Engineer: What is the target, and where does the binder sit?

Analyst: It is an M67 family metallopeptidase from Novosphingobium, possibly just one domain of it. The site centres on a helix and nearby loops. All structures and binding effects here are computed, not measured.

Engineer: The target sequence is MALFPPMLHNMGTRITVSRSALEALLAEAAGAHPLECCGLLWAGAGLDVARIEPCANVAENPADSFEIDPAALIAAHKAERAGEGRLAGYYHSHPNGRSGPSGRDRVQATGDGRQWAIVAGGAVTWWSDDPSGFTPLSYQTPSS

The starting design, a 64-residue minibinder, is RFSADDEADIKFYKYLRKYMKRKLKRYKKRGSKKSKRKYKYLKKLFEEFEEYFGKDKKRFYFLL

A model of the two together, with the target as the first chain:
């Protein structure tokens, strides 16, 4: 039990995530361990995150870094411009168990307002890539 | 003024352009057989990227 009200550290926007997307994130991280997995988050059907798209991690050292295949990034942004999907953001895993953005993640972030999901220790944390830095998000998985 | 979507597009363009140029430079410098194949592949991808996304940077300048 935290000594402070939980709401103070969860003042970010609450997002809706499908159960299947959450389960897929956990499965991808488990399957890639001890390497980082990565990919895309897609909105849909009234949810902020409806599904994931696993992508190749093309980093030279995939055990401690990730780089999403630039072909996948280009295709995703083309699809969004064409109205063929809404790109919610990106995900990757931290095999070392760190639940929040690393220093490397903060250097990679563009502050574009997209979501980042980080999978670590059997759990997923959600972040908004704001111009001022990463802002933690709370989430819910609607049963309906 | 730029919308939030326009700013995200500009940030994506700047980020990915910088990323791909850095990788192209690294692959060209290394010069191995594997790096030359990666260079050729990534150069084609970069040209496609510039053709599709590069036109928008002129439009964004006119919105400023």
């Amino acid at each position: 039990m935290a000594l402070f009200p939980p709401m103070l550290h969860n003042m970010g926007t609450r997002i809706t995530v499908s159960r299947s997307a959450l389960e897929a994130l956990l499965a991808e991280a488990a399957g890639a361990h001890p390497l980082e997995c990565c990919g895309l988050l897609w909105a849909g059907a009234g949810l902020d995150v409806a599904r994931i798209e696993p992508c190749a991690n093309v980093a030279e050292n995939p055990a401690d870094s990730f780089e999403i295949d630039p072909a996948a990034l280009i295709a995703a942004h083309k699809a969004e411009r064409a109205g063929e999907g809404r790109l919610a953001g990106y995900y990757h895993s931290h095999p070392n168990g760190r639940s929040g953005p690393s220093g490397r993640d903060r250097v990679q972030a563009t502050g574009d307002g997209r979501q980042w999901a980080i999978v670590a220790g059997g759990a997923v944390t959600w972040w908004s890539d704001d111009p001022s830095g990463f802002t933690p998000l709370s989430y819910q998985t609607p049963s309906s | 003024r730029f919308s939030a979507d326009d700013e995200a597009d500009i940030k994506f363009y700047k980020y990915l352009r910088k990323y791909m140029k850095r990788k192209l430079k690294r692959y060209k410098k290394r010069g191995s057989k594997k790096s030359k194949r990666k260079y050729k592949y990534l150069k084609k991808l970069f040209e496609e990227f510039e053709e599709y996304f590069g036109k928008d940077k002129k439009r964004f300048y006119f919105l400023l």

Taking the best design so far as the parent, does Asp9Trp/Phe12His/Lys23Asn/Phe53Trp gain or lose affinity?

Analyst: It is predicted to lose a great deal, and no reliable pose emerges. In the parent, Phe12 packs against the target's Leu73 and His77, Phe53 against His77, Lys78 and Arg81, and Lys23 pairs with Glu67; Asp9 only grazes Arg81. Polar histidine may suit the Leu73 patch poorly, and asparagine cannot form a salt bridge, but neither is tested alone.

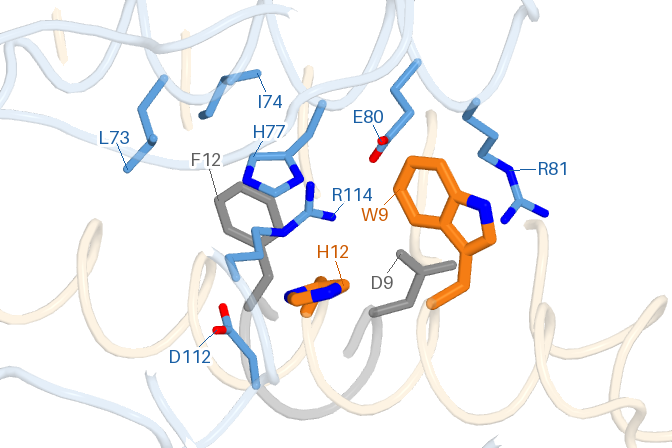
Phe12His and Asp9Trp near target Leu73, His77 and Arg81, with old side chains gray, new ones orange and target residues blue. Only one of the repeated predictions is pictured each time, with dashes for its possible hydrogen bonds; the text counts only contacts that most of the models share.

Engineer: Is complex formation favoured or disfavoured by Lys11Ile/Lys36Leu/Phe49Leu/Tyr52Trp?

Analyst: Neither, by prediction, so the parent stays. Ile11 keeps contact with the target's Asp112 but gives up lysine's contact with Thr110 and hydrogen bond to the Gly111 backbone. Leu49 still covers Ile74, Trp52 adds His77 to Lys78 and Arg81, and position 36 stays off the interface. Gains and losses may cancel.

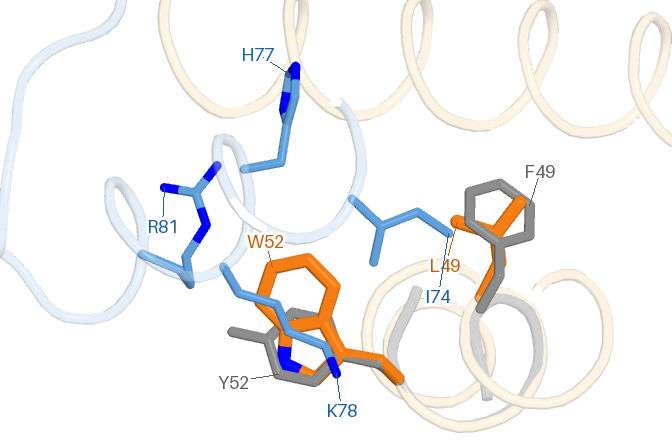
Tyr52Trp and Phe49Leu beside target Ile74, His77, Lys78 and Arg81.

Engineer: Predict the outcome of Tyr15Thr/Glu48Gln.

Analyst: Complex formation is predicted to be essentially unaffected, and the parent stands. Threonine touches the target's Thr110 as tyrosine does, suggesting that this contact needs no ring. Neither residue at binder position 48 steadily meets the target.

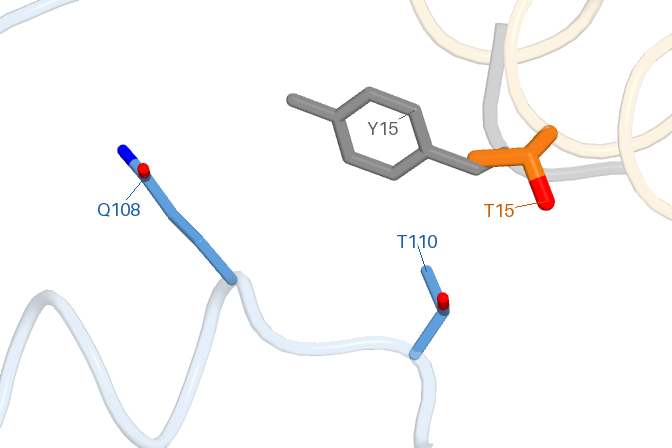
Tyr15Thr near target Gln108 and Thr110.

Engineer: Does the binder bind better with Tyr19Val/Arg26Met?

Analyst: No, it is predicted to bind worse. Tyr19, in the first helix, hydrogen-bonds to the target's Glu67 and lies against Pro70; valine, short and without a hydroxyl, only brushes Glu67. That loss probably outweighs Met26 packing on target Glu60, which arginine hardly reaches.

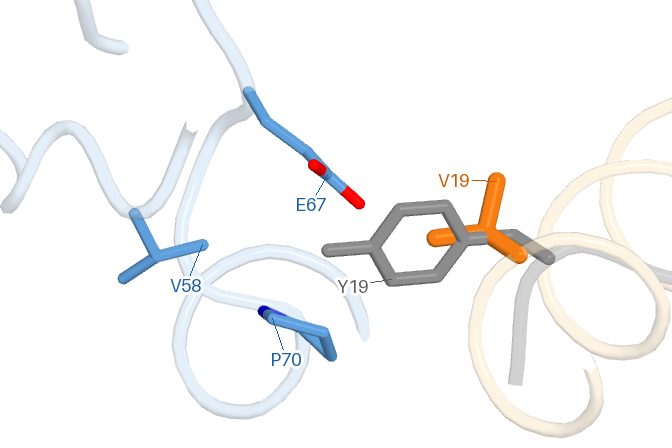
Tyr19Val near target Val58, Glu67 and Pro70.

Engineer: Does Leu45Ile/Phe53Trp gain or lose affinity?

Analyst: Neither is predicted, so the parent is kept. In the second helix, Leu45 rests on the target's Pro70, Ala71 and Ile74, which isoleucine only skims. Trp53 keeps His77 and Arg81 but loses Lys78. New contacts, including binder Phe12 with target Ile74, may compensate.

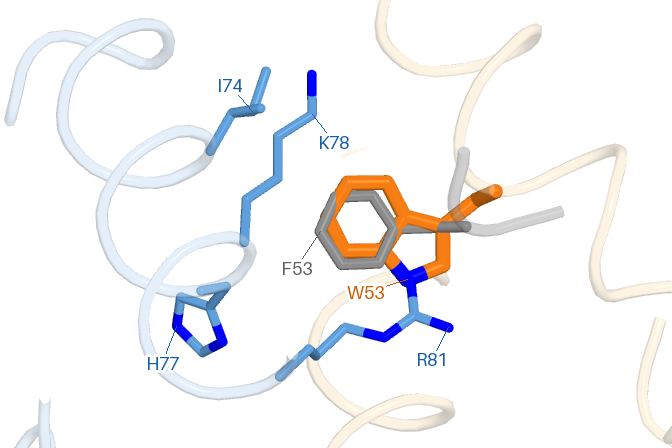
Phe53Trp beside target Ile74, His77, Lys78 and Arg81.

Engineer: Is complex formation favoured or disfavoured by Lys11Gln/Tyr52Gln?

Analyst: Strongly disfavoured, in the prediction. Gln11 lets go of the target's Thr110 to Asp112 loop. Gln52 keeps Lys78 but loses Arg81, and neighbouring binder Phe53 loses both. A ring at 52 may matter because it offers a broad face to those long target side chains.

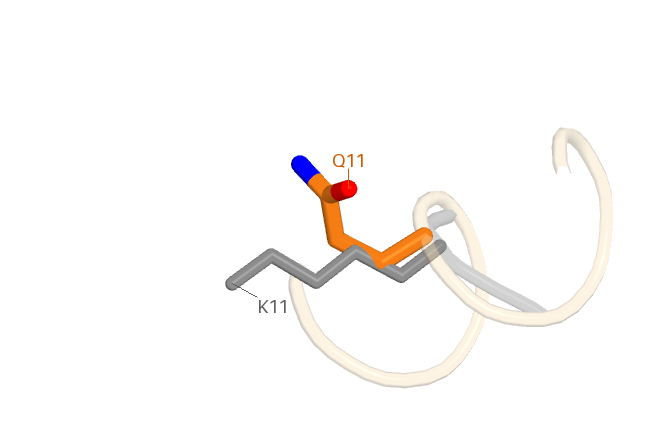
Lys11Gln, with the old binder laid onto the new pose and no target residue close enough to be drawn.

Engineer: Predict the outcome of Lys23Arg/Tyr52Gln.

Analyst: Complex formation is predicted to be heavily disfavoured, with no dependable pose. Arginine retains the charge that pairs binder Lys23 with target Glu67. Suspicion therefore falls on Tyr52Gln, shared with the previous variant, which removes the ring from target Lys78 and Arg81.

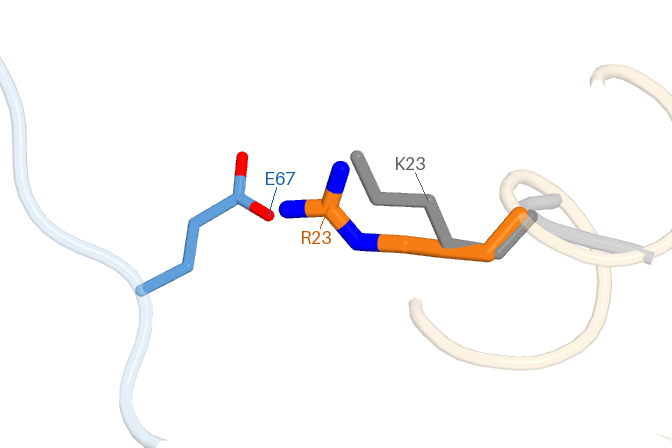
Lys23Arg near target Glu67, with the variant laid onto the earlier design's pose.

Engineer: Does the binder bind better with Arg26Tyr/Lys36Leu/Tyr52Trp/Asp56Asn?

Analyst: Yes, it is predicted to, and this becomes the parent. Tyr26 packs on the target's Glu60, which arginine only grazed, and Trp52 maintains the packing on Lys78 and Arg81. Asn56 gives up a salt bridge to Arg81, binder Arg30 loses its bridge to Glu60, and Leu36 makes no lasting contact. Larger aromatic surfaces may repay those losses, but Lys36Leu and Tyr52Trp also appeared in a neutral variant, and no substitution can take the credit alone.

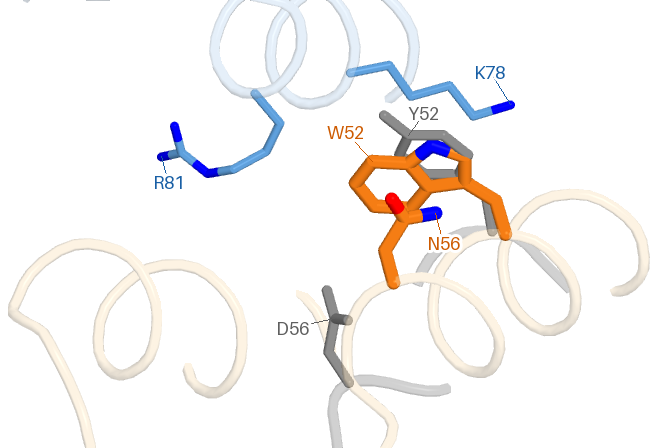
Tyr52Trp and Asp56Asn beside target Lys78 and Arg81.

Engineer: Does Asp9Ile/Leu16Asn/Leu42Tyr/Trp52Ile gain or lose affinity against this parent?

Analyst: A large loss is predicted, and the pose becomes uncertain. The variant removes Asp9's salt bridge to target Arg81, puts a polar group where Leu16 meets Ile74, and takes the ring off Lys78 and Arg81. It also enlarges Leu42, at the edge of Pro70. Any of these could contribute.

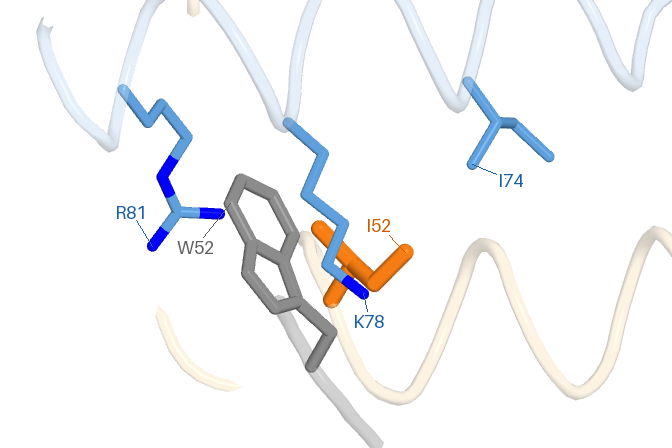
Trp52Ile near target Ile74, Lys78 and Arg81.

Engineer: Is complex formation favoured or disfavoured by Arg22Ile/Lys57Gln?

Analyst: Neither, as modelled, and the parent remains. Ile22 drops a salt bridge to target Glu67, while Gln57 removes a positive charge close to target Arg81. Lost attraction and relieved repulsion may balance, or both may be minor.

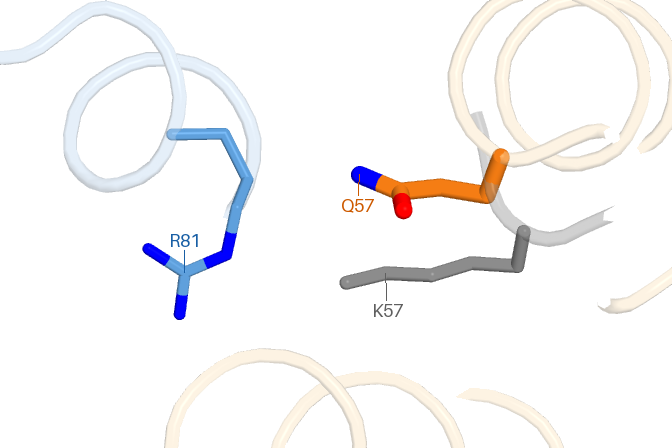
Lys57Gln near target Arg81.

Engineer: Predict the outcome of Phe12Tyr/Leu16Arg.

Analyst: Complex formation is predicted to be strongly disfavoured, without a trustworthy pose. The parent's Phe12 lies against target Leu73, Ile74 and His77, and its Leu16 against Ile74. Adding a hydroxyl and a charge to this largely nonpolar patch plausibly buries groups that prefer water.

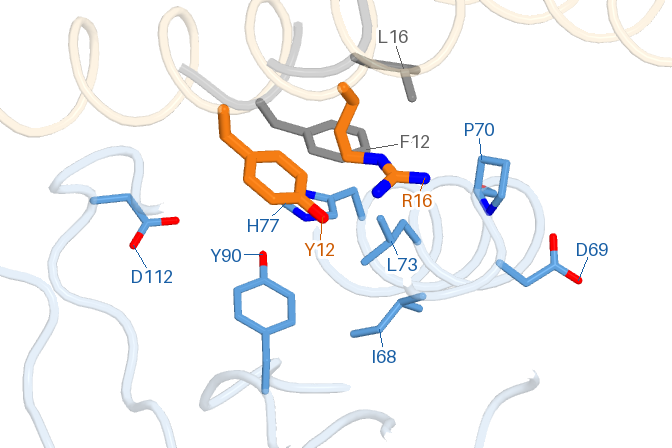
Phe12Tyr and Leu16Arg near target Pro70, Leu73 and His77, with the variant laid onto the earlier design's pose.

Engineer: Does the binder bind better with Asp9Lys/Lys11Gln/Arg22Met/Tyr41Val?

Analyst: No, predicted binding is far worse, and no pose is convincing. Lys9 puts a positive charge where aspartate pairs with target Arg81, a likely source of repulsion. The variant also replaces Lys11 at the target's Asp112 loop, Arg22 at Glu67 and Tyr41, which just brushes Ala71, so the cause stays open.

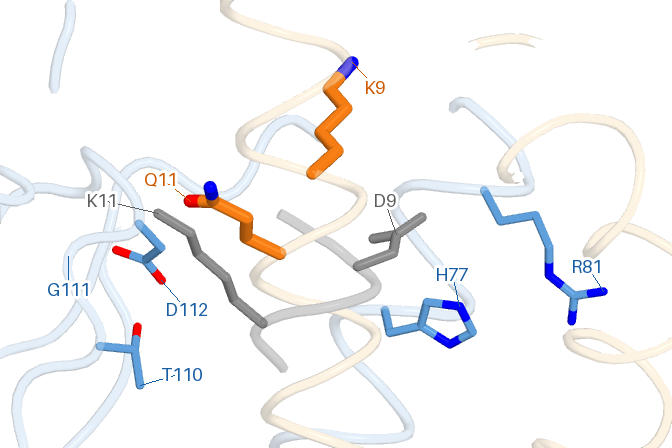
Lys11Gln and Asp9Lys near target Arg81, Thr110, Gly111 and Asp112.

Engineer: Does Lys11His/Tyr15Leu gain or lose affinity?

Analyst: Predicted affinity is about the same, so the parent is retained. Leu15 takes over the contact with target Thr110. His11 loses lysine's hold on that loop, while binder Asp9 and Trp52 pick up target His77. Lys11's contacts thus look dispensable here, so losing them may not explain the Lys11Gln variants.

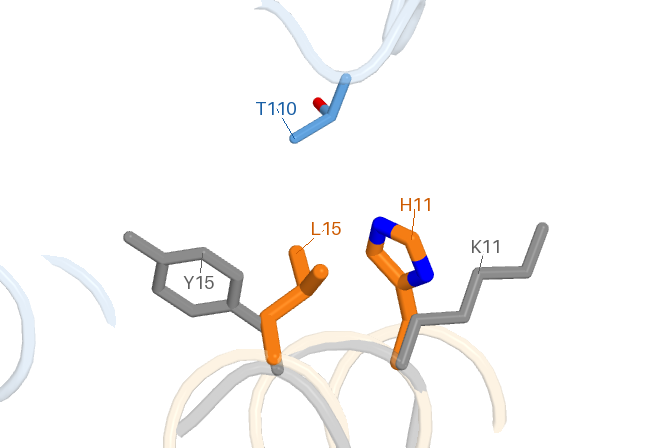
Lys11His and Tyr15Leu near target Thr110, with the old binder laid onto the new pose.

Engineer: Is complex formation favoured or disfavoured by Phe12Ile/Tyr19Lys/Phe49Ile/Trp52Glu?

Analyst: The prediction is sharply disfavoured, with no credible pose. The binder loses rings that cover the target from Glu67 and Pro70 through Ile74 to Arg81. Lys19 and Glu52 could complement nearby target charges, but that apparently cannot make up for the lost packing.

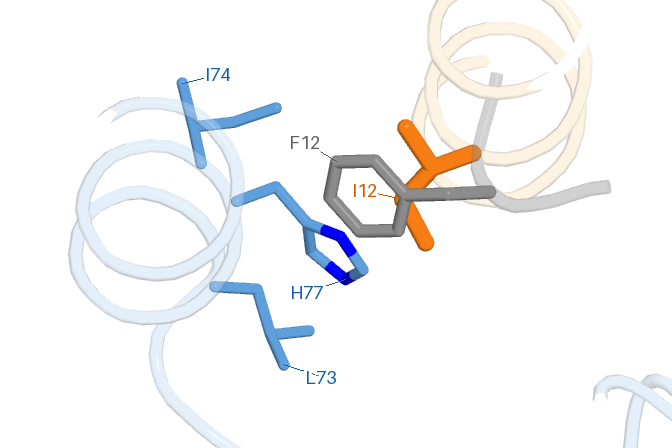
Phe12Ile beside target Leu73, Ile74 and His77.

Engineer: Predict the outcome of Asp5Gln/Ala8Leu.

Analyst: Complex formation is predicted to be favoured, making this the new parent. Gln5 trades a salt bridge with target Arg81 for a hydrogen bond to Glu80, and packs against both. Leu8 reaches Asp112 and Arg114, where alanine only skimmed Arg114. Together they seem to broaden the interface near the start of the first helix, although binder Lys11 loses its hydrogen bond to target Gly111.

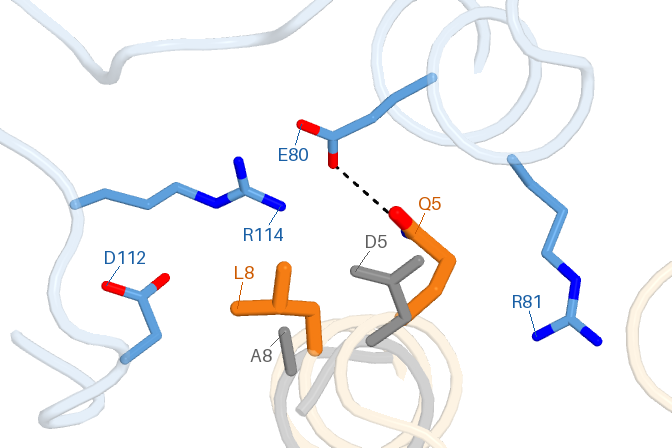
Asp5Gln and Ala8Leu near target Glu80, Arg81, Asp112 and Arg114.

Engineer: Does the binder bind better with Arg1Val/Leu45Gln?

Analyst: No, it is expected to bind much worse. Binder position 1 has no steady contact either way. Gln45 keeps only target Ala71, losing Pro70 and Ile74, and binder Gln5 and Asp6 lose their links to Glu80 and Arg81, respectively. Since isoleucine was tolerated at 45, polarity is the likely problem.

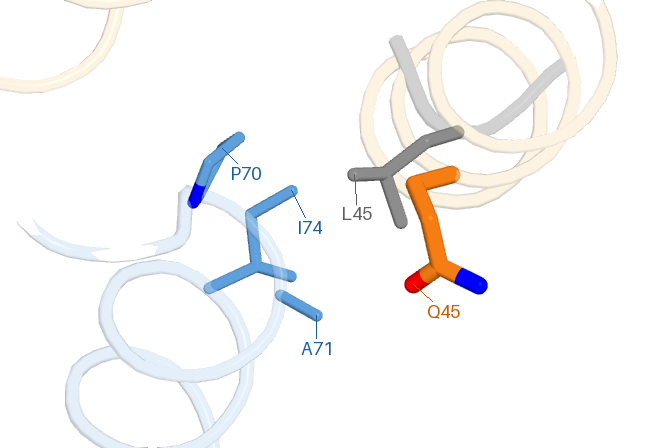
Leu45Gln beside target Pro70, Ala71 and Ile74.

Engineer: Does Asp6Leu/Lys11Arg/Phe49Trp/Arg59Met gain or lose affinity?

Analyst: It is predicted to lose heavily. Leu6 gives up a salt bridge to target Arg81, Arg11 loosens from Gly111 and Asp112, and binder Gln5 leaves Glu80 and Arg81. Trp49 keeps Ile74 and adds a hydrogen bond to His77, while Met59 removes a like charge near Arg81, but these apparently fall short.

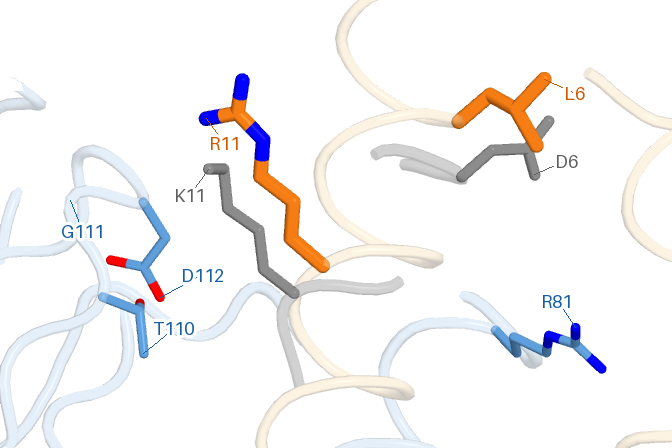
Lys11Arg and Asp6Leu near target Arg81, Thr110, Gly111 and Asp112.

Engineer: Which design comes out best?

Analyst: The one carrying Asp5Gln/Ala8Leu/Arg26Tyr/Lys36Leu/Tyr52Trp/Asp56Asn, with a confidently modelled interface and better predicted binding than the start.

Its sequence is RFSAQDELDIKFYKYLRKYMKRKLKYYKKRGSKKSLRKYKYLKKLFEEFEEWFGKNKKRFYFLL

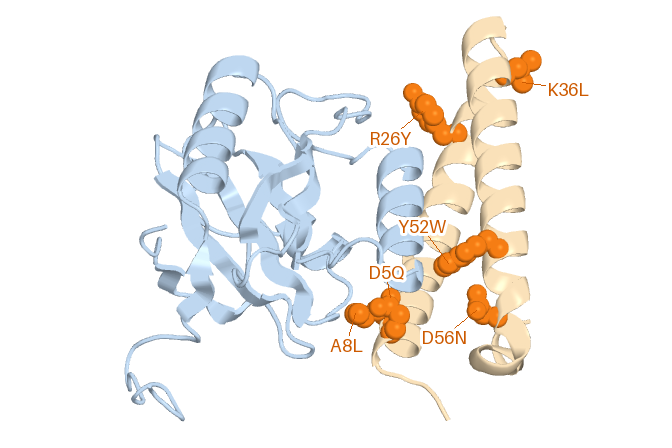
The whole final complex, with the target pale blue, the binder pale orange and side chains that differ from the start as orange spheres.

Engineer: What does this target want from a binder?

Analyst: The predictions favour nonpolar cover over the target's Pro70, Ala71, Leu73 and Ile74, supplied by binder Phe12, Leu16, Met20, Leu45 and Phe49. They favour an aromatic ring at 52 against target Lys78 and Arg81, with binder Asp6 and Asp9 pairing with Arg81, and Tyr19 and Lys23 engaging target Glu67. At the edges, the best design places Gln5 by target Glu80, Leu8 by Asp112 and Arg114, and Tyr26 by Glu60. Binder positions 11, 15 and 22 accept some changes.

The predictions argue against polar or charged side chains at 12, 16 and 45, removing the ring at 19 or 52, and replacing the acids at 6 and 9. Because substitutions always come in groups, each of these preferences is an inference.